Substitutions in a nanobody against a PIN family toxin

The target was the PIN family toxin component of a toxin-antitoxin system from a Chloroflexota bacterium.

Target sequence: MTKFVTAVFDTNILVRLRLAKSKAIRKLWDALLAGEFELITSESILAELDRVLHYPRIFDSNRLSDESVAEFIDTLRRKAVLIEELYEVWRVDEDETDNMFLAAALETYADYLVSEDKHLRAIKYYHGVQIVGLAQFQKEIGL

Starting nanobody (VHH), numbered sequentially along the chain: DVQLQASGGGSVQAGGSLRLSCVASQNVSSFRTTGWYRQVPGSQRERVALINGDSTFYAGSVEGRFTISRDNAKNSIYLQMNNLKPEDSAVYYCRATTTSLYWGQGTQVTVSS

Computed backbone of the complex, before any changes:
Amino acid sequence: MTKFVTAVFDTNILVRLRLAKSKAIRKLWDALLAGEFELITSESILAELDRVLHYPRIFDSNRLSDESVAEFIDTLRRKAVLIEELYEVWRVDEDETDNMFLAAALETYADYLVSEDKHLRAIKYYHGVQIVGLAQFQKEIGL
Amino acid sequence: DVQLQASGGGSVQAGGSLRLSCVASQNVSSFRTTGWYRQVPGSQRERVALINGDSTFYAGSVEGRFTISRDNAKNSIYLQMNNLKPEDSAVYYCRATTTSLYWGQGTQVTVSS
């Protein structure tokens, strides 16, 4: 039986989904589109993603367009569950952006926060949320 | 905006049964996921059961004892809870998603030994 989980992805994981450079990442994207796990996101997370996808080292190097970025973000709005962050979390002092991922996960009682960021990963577990890397998350959902 | 109204909680002795109901303000067939969570004061809210499409999922602690179901005609989601144990005592919340997340108000379940 397939395990069903709820997860928040940090910005870098979402960028990897857009760039789709590996077979494993493309399978993860297909699992999201098929509703095989529940992705939680927020307008703040999507706004950060939009900004990061427009950095020249990402935008120009991967031949993105404004239209392709907008389409990806719209797809996330349609396929993820969009929440409003109602409170602020001050757990990662060096990166205020990392706190918005924790806030989204806490407000929704998500199973996972998926990140490769060393500050988030060093927490490991925060109020019922497991903070895991991409490889571990893929294993947990049978990919 | 979706409204969810949970009911059916109460007090029972261990080994007893209860059926929780959650009535939605729109067709439950339009939801992506529907489910039941529970929370003991001071603890994290935890998922108990969930419907995603035609598939159902249960927490290990309730598998075989609880059954989640959906009745589209009544716009309702149910949790049949059998062989209740004191550790099942909690406030139970129904939850549904579309592109947004909705919670019902809690209903208290108390199981005495």

All structures and binding effects described here were predicted by computation, and none was measured.

Design 1. The substitution T98->N changed a CDR3 threonine that only grazed target A80 and V81. It was predicted to strengthen binding, and this design became the parent, the base for subsequent substitutions. N98 made the same marginal contacts, so they did not explain the gain. An effect on the conformation of the loop was one possibility.

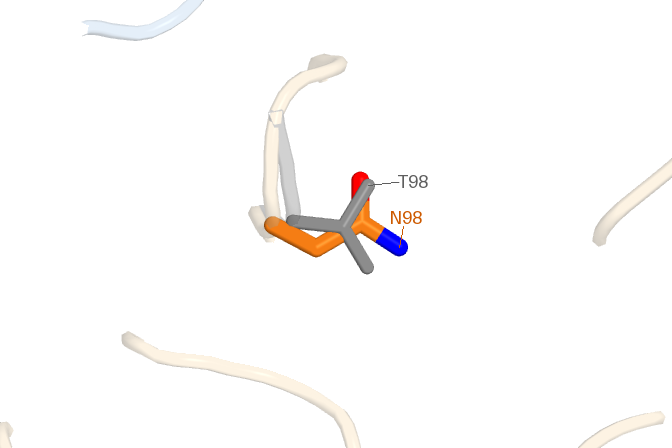
Close-up of T98->N, with the old side chain gray and the new one orange; target residues, blue in the close-ups, are here too distant to be drawn. Here and below, any dashes link polar atoms that lie close in one sampled model; a bond that most other predictions lack is treated as absent in the text.

Design 2. R95->K replaced the CDR3 arginine that formed a salt bridge with target E38. The design was far inferior to the parent by the score, and R95 was kept. K95 still paired with E38, but binder N52 lost its hydrogen bond to the backbone of target G35. Positive charge alone was apparently insufficient. The flat guanidinium group of arginine offers a hydrogen-bonding geometry that lysine cannot copy, and it may have helped align the neighbouring contacts.

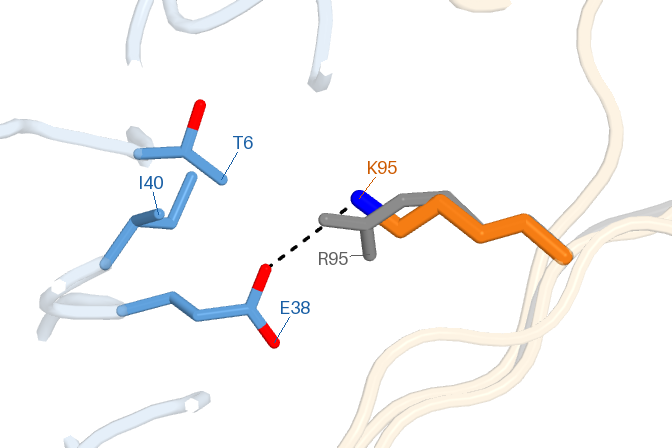
Close-up of R95->K with target T6, E38 and I40.

Design 3. In CDR3, L101->K altered a leucine that rested against target T108. The substitution was predicted to be strongly deleterious and was dropped. The variant could not be placed reliably on the target, leaving its contacts unknown. A likely reason was the cost of putting a charged amine where a nonpolar side chain had covered the target surface.

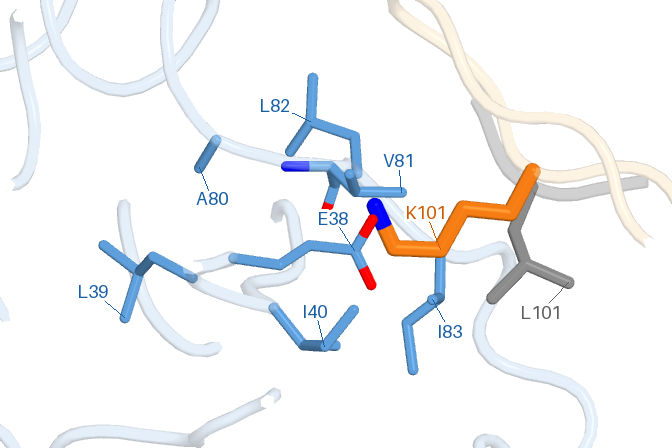
Close-up of L101->K, laid onto the parent's pose, with target E38, L39, I40 and A80 to I83.

Design 4. N98->I was made at the CDR3 position that lightly brushed target A80 and V81. Predicted binding weakened greatly, so N98 stayed. No dependable model of the complex emerged. Isoleucine is hydrophobic and tolerates fewer backbone conformations than asparagine, and either property might have disturbed the loop.

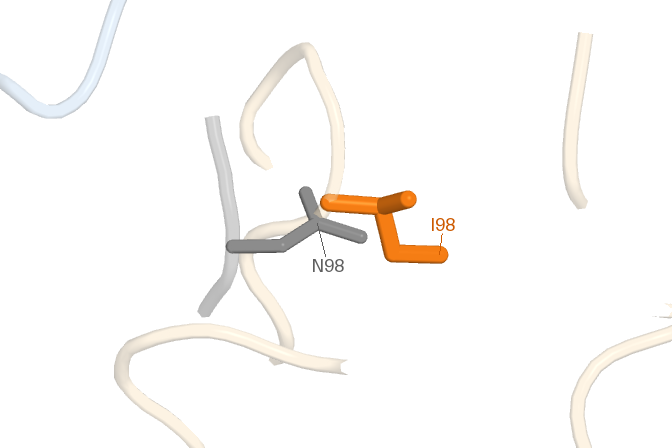
Close-up of N98->I, with no target residue near enough to be drawn.

Design 5. T99->R changed a CDR3 threonine that lay against target R78 and shared a backbone-to-backbone hydrogen bond with target L82. By the score, the result was far inferior, and the parent was retained. The binding orientation was uncertain. A long, positive side chain may have been crowded or repelled beside target R77 and R78.

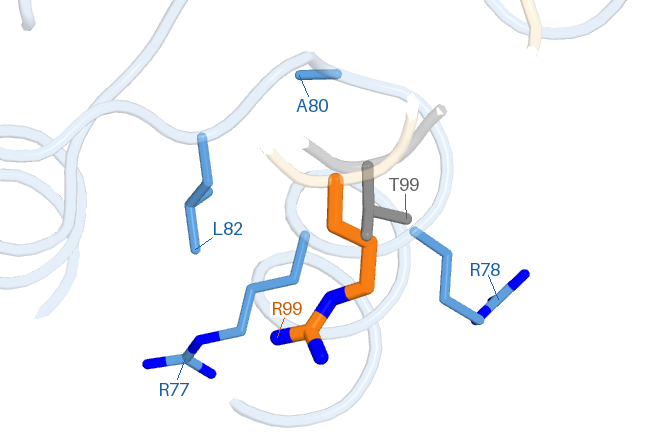
Close-up of T99->R with target R77, R78, A80 and L82.

Design 6. R95->Y put an aromatic ring in place of the CDR3 arginine that paired with target E38. This was predicted to weaken binding severely and was not carried forward. The model was too uncertain to assign new contacts, but a neutral tyrosine cannot form the salt bridge. Together with the lysine result, this suggested that the site depended on both the charge and the shape of arginine.

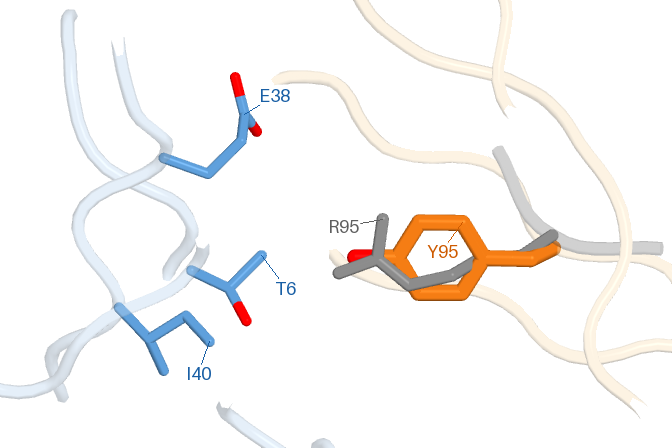
Close-up of R95->Y with target T6, E38 and I40.

Design 7. In CDR1, R32->W replaced an arginine that hydrogen-bonded to the backbone of target R78, K79 and A80, where a helix gives way to a loop. The predicted effect was strongly deleterious, and R32 remained. The variant had no well-defined position on the target. The end of a helix exposes carbonyl oxygens that suit a positive hydrogen-bond donor, a role that the bulky, neutral indole probably could not fill.

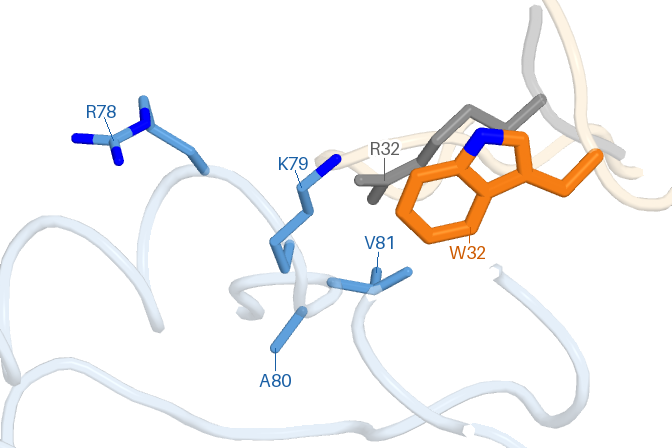
Close-up of R32->W with target R78, K79, A80 and V81.

Design 8. R32->K exchanged the same arginine, with its bonds to the target backbone from R78 to A80, for lysine. The design was far inferior by the score and was set aside. Its contacts could not be established. Since lysine preserved the charge, the likely requirement was the reach of arginine and its ability to donate hydrogen bonds in several directions at once.

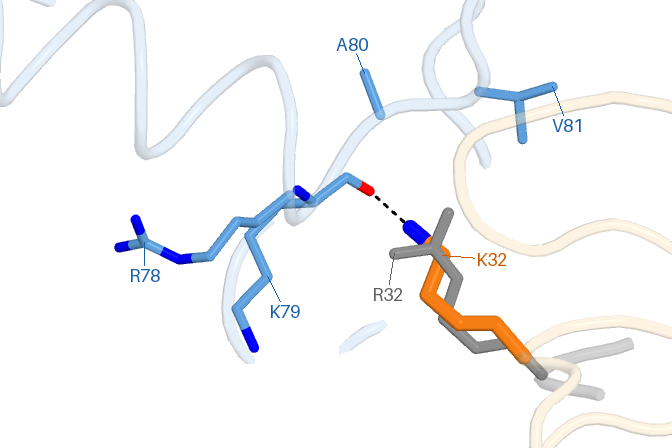
Close-up of R32->K with target R78, K79, A80 and V81.

Design 9. N98->S shortened the CDR3 residue at the fringe of target A80 and V81. The substitution was predicted to weaken binding greatly, and the parent stood. No trustworthy arrangement of the complex was obtained. With serine and isoleucine both disfavored, neither polarity nor size alone accounted for this position. A specific role for asparagine in shaping the loop remained plausible but unproven.

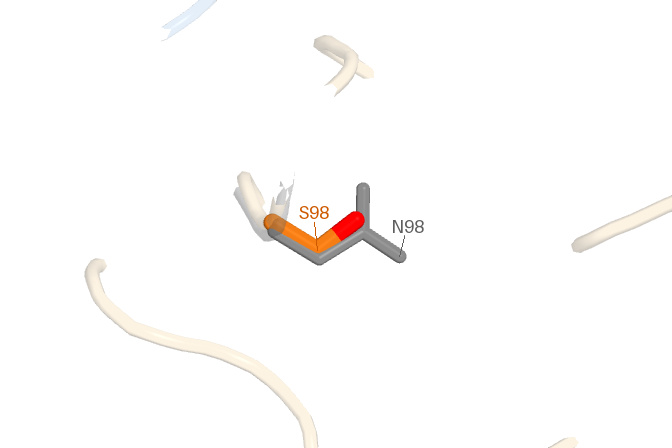
Close-up of N98->S, with no target residue near enough to be drawn.

Design 10. S100->R replaced a CDR3 serine that scarcely reached target V81 and L82. It was predicted to be beneficial, and the parent became T98->N/S100->R. R100 packed against L82, while framework Q44 of the binder lost its hydrogen bond to the backbone of target H127. The long aliphatic stem of arginine probably supplied packing that serine could not, enough to outweigh that loss.

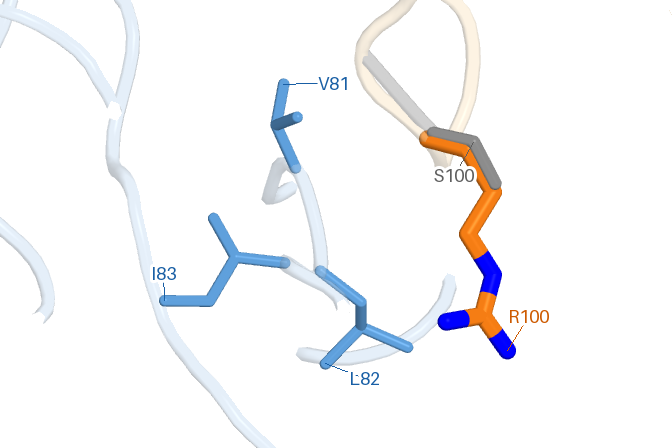
Close-up of S100->R with target V81, L82 and I83.

Design 11. In CDR2, F57->M changed a phenylalanine that sat against target K3 and F4. The score placed this design far below the parent, so F57 was kept. M57 still contacted K3 but no longer F4, and binder R47 lost its hydrogen bond to the F4 backbone. The rigid ring probably held this N-terminal stretch of the target in place better than a flexible methionine could.

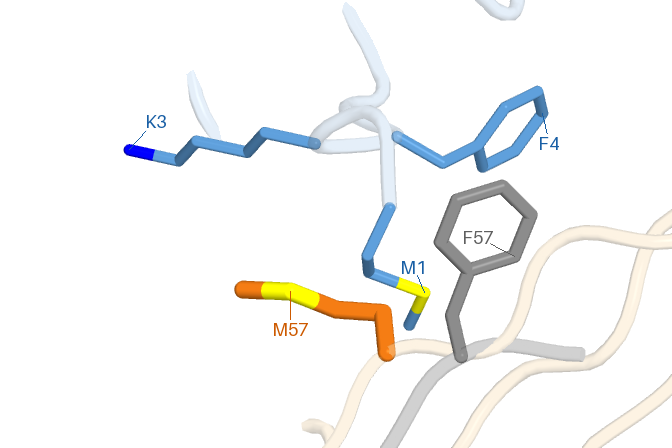
Close-up of F57->M with target M1, K3 and F4.

Design 12. T97->V swapped a hydroxyl for a methyl group on a CDR3 residue that, in the parent, hydrogen-bonded to target E38 and leaned on target V81. The substitution was predicted to be strongly deleterious and was discarded. V97 kept the V81 contact but could not bond to E38. Binder R32 and R100 also lost their packing against target K79 and L82, respectively. Because valine and threonine are nearly the same shape, the missing hydroxyl was the likely cause.

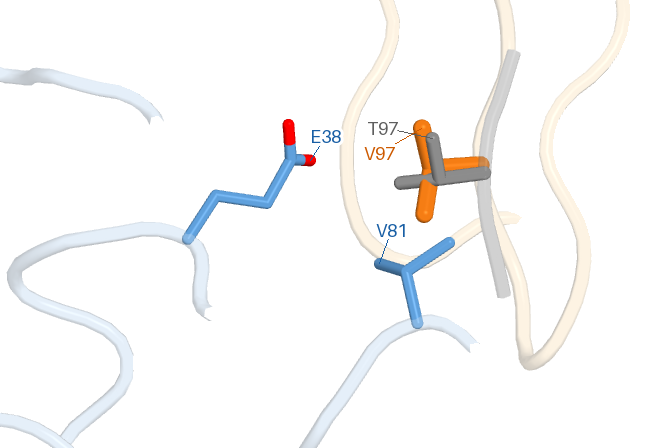
Close-up of T97->V with target E38 and V81.

Design 13. T56->P altered a CDR2 threonine that had no persistent contact with the target. The design was superior by the score and became the parent, with P56 joining N98 and R100. Proline made no lasting contact either, so the contacts offered no explanation. Its ring restricts the backbone and may have steadied CDR2 next to binder F57.

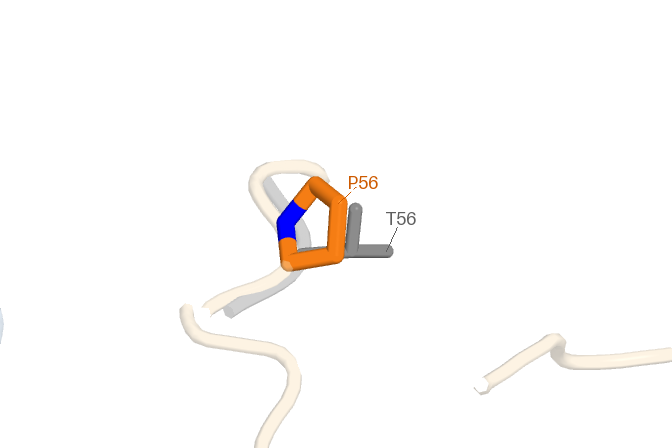
Close-up of T56->P, with no target residue near enough to be drawn.

Design 14. T99->L replaced the CDR3 threonine that touched target R78 and paired through its backbone with target L82. Binding was predicted to weaken, and T99 was retained. L99 preserved both interactions, but binder R32 no longer packed against target K79, nor binder R100 against L82. The loss was smaller than with arginine at this position. Both results were consistent with a larger side chain displacing nearby contacts, with positive charge perhaps adding to the penalty.

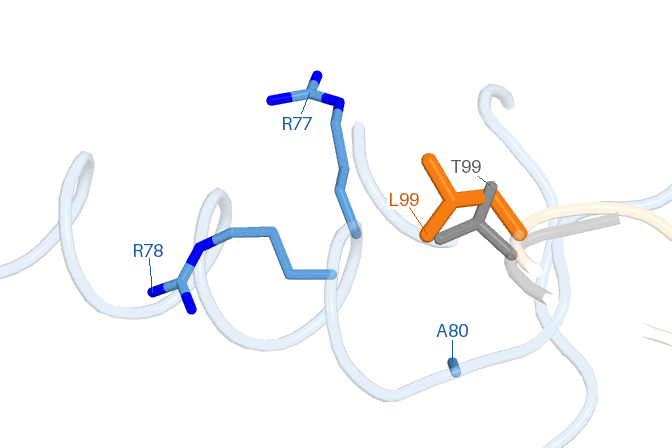
Close-up of T99->L with target R77, R78 and A80.

Design 15. T97->N introduced an amide at the CDR3 position that bonded to target E38 and contacted target V81. The design was far inferior by the score, and the parent was unchanged. N97 kept both contacts. However, binder T33 lost its packing with target F4 and its hydrogen bond to E38, and binder R32 lost its packing with target K79. Taken with the valine result, this suggested that position 97 had to bond to E38 with a side chain compact enough to leave CDR1 undisturbed.

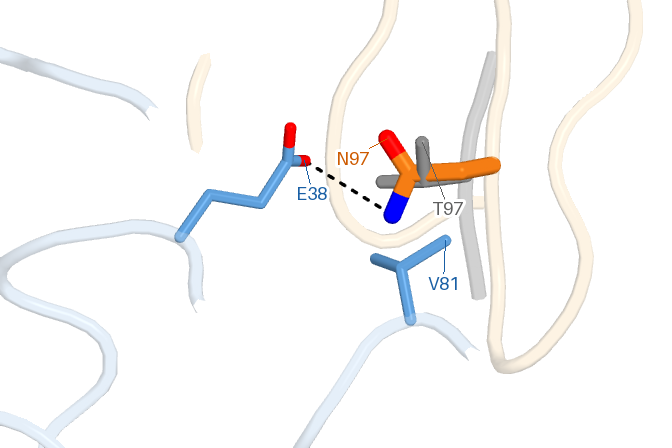
Close-up of T97->N with target E38 and V81.

The best design overall was design 13, carrying T56->P/T98->N/S100->R. It was far superior to the starting nanobody by the score, and its interface was predicted with confidence.

Final sequence: DVQLQASGGGSVQAGGSLRLSCVASQNVSSFRTTGWYRQVPGSQRERVALINGDSPFYAGSVEGRFTISRDNAKNSIYLQMNNLKPEDSAVYYCRATNTRLYWGQGTQVTVSS

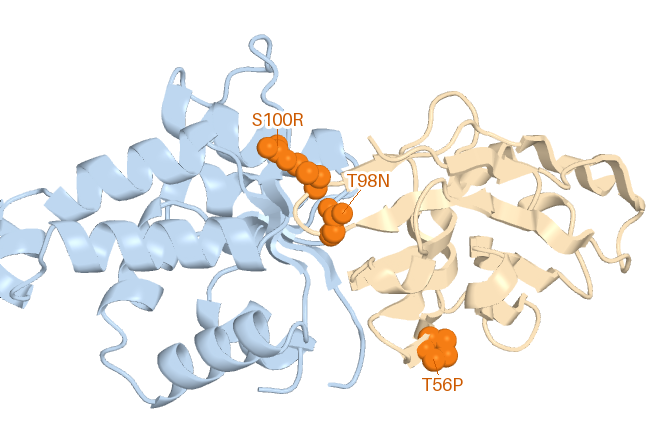
The whole final complex, with the target pale blue, the binder pale orange and the side chains from T56->P/T98->N/S100->R as orange spheres.

Against this target, the predictions favored precisely shaped polar contacts at two sites. Target E38 was met by a salt bridge from binder R95 and hydrogen bonds from binder T33 and T97. The target backbone from R78 to A80 was held by binder R32. Of the residues tried, arginine suited positions 32 and 95 best, and the small hydroxyl-bearing threonine suited 97.

Around these sites, the preferred binder had an aromatic ring at 57 against target K3 and F4, a compact threonine at 99 beside target R78, a long side chain at 100 reaching target L82, and a nonpolar leucine at 101 against target T108. P56 and N98 helped with little or no direct contact, possibly through loop shape. The modelled interface also included binder L50 and N52 on target F4, binder R47 with target F4 and D111, binder R45 and W103 on target Y109, and binder Q44 on target H127. These binder residues, like T33, were never varied, so their preferences remained untested.

The predictions argued against larger side chains at 99, lysine at 101, isoleucine or serine at 98, and loss of the ring at 57. They also disfavored seemingly conservative exchanges at the polar sites, such as lysine for arginine, or valine or asparagine for threonine. Several substitutions kept their own contacts while costing others elsewhere, so the favored side chains were those that also preserved most of the surrounding interface.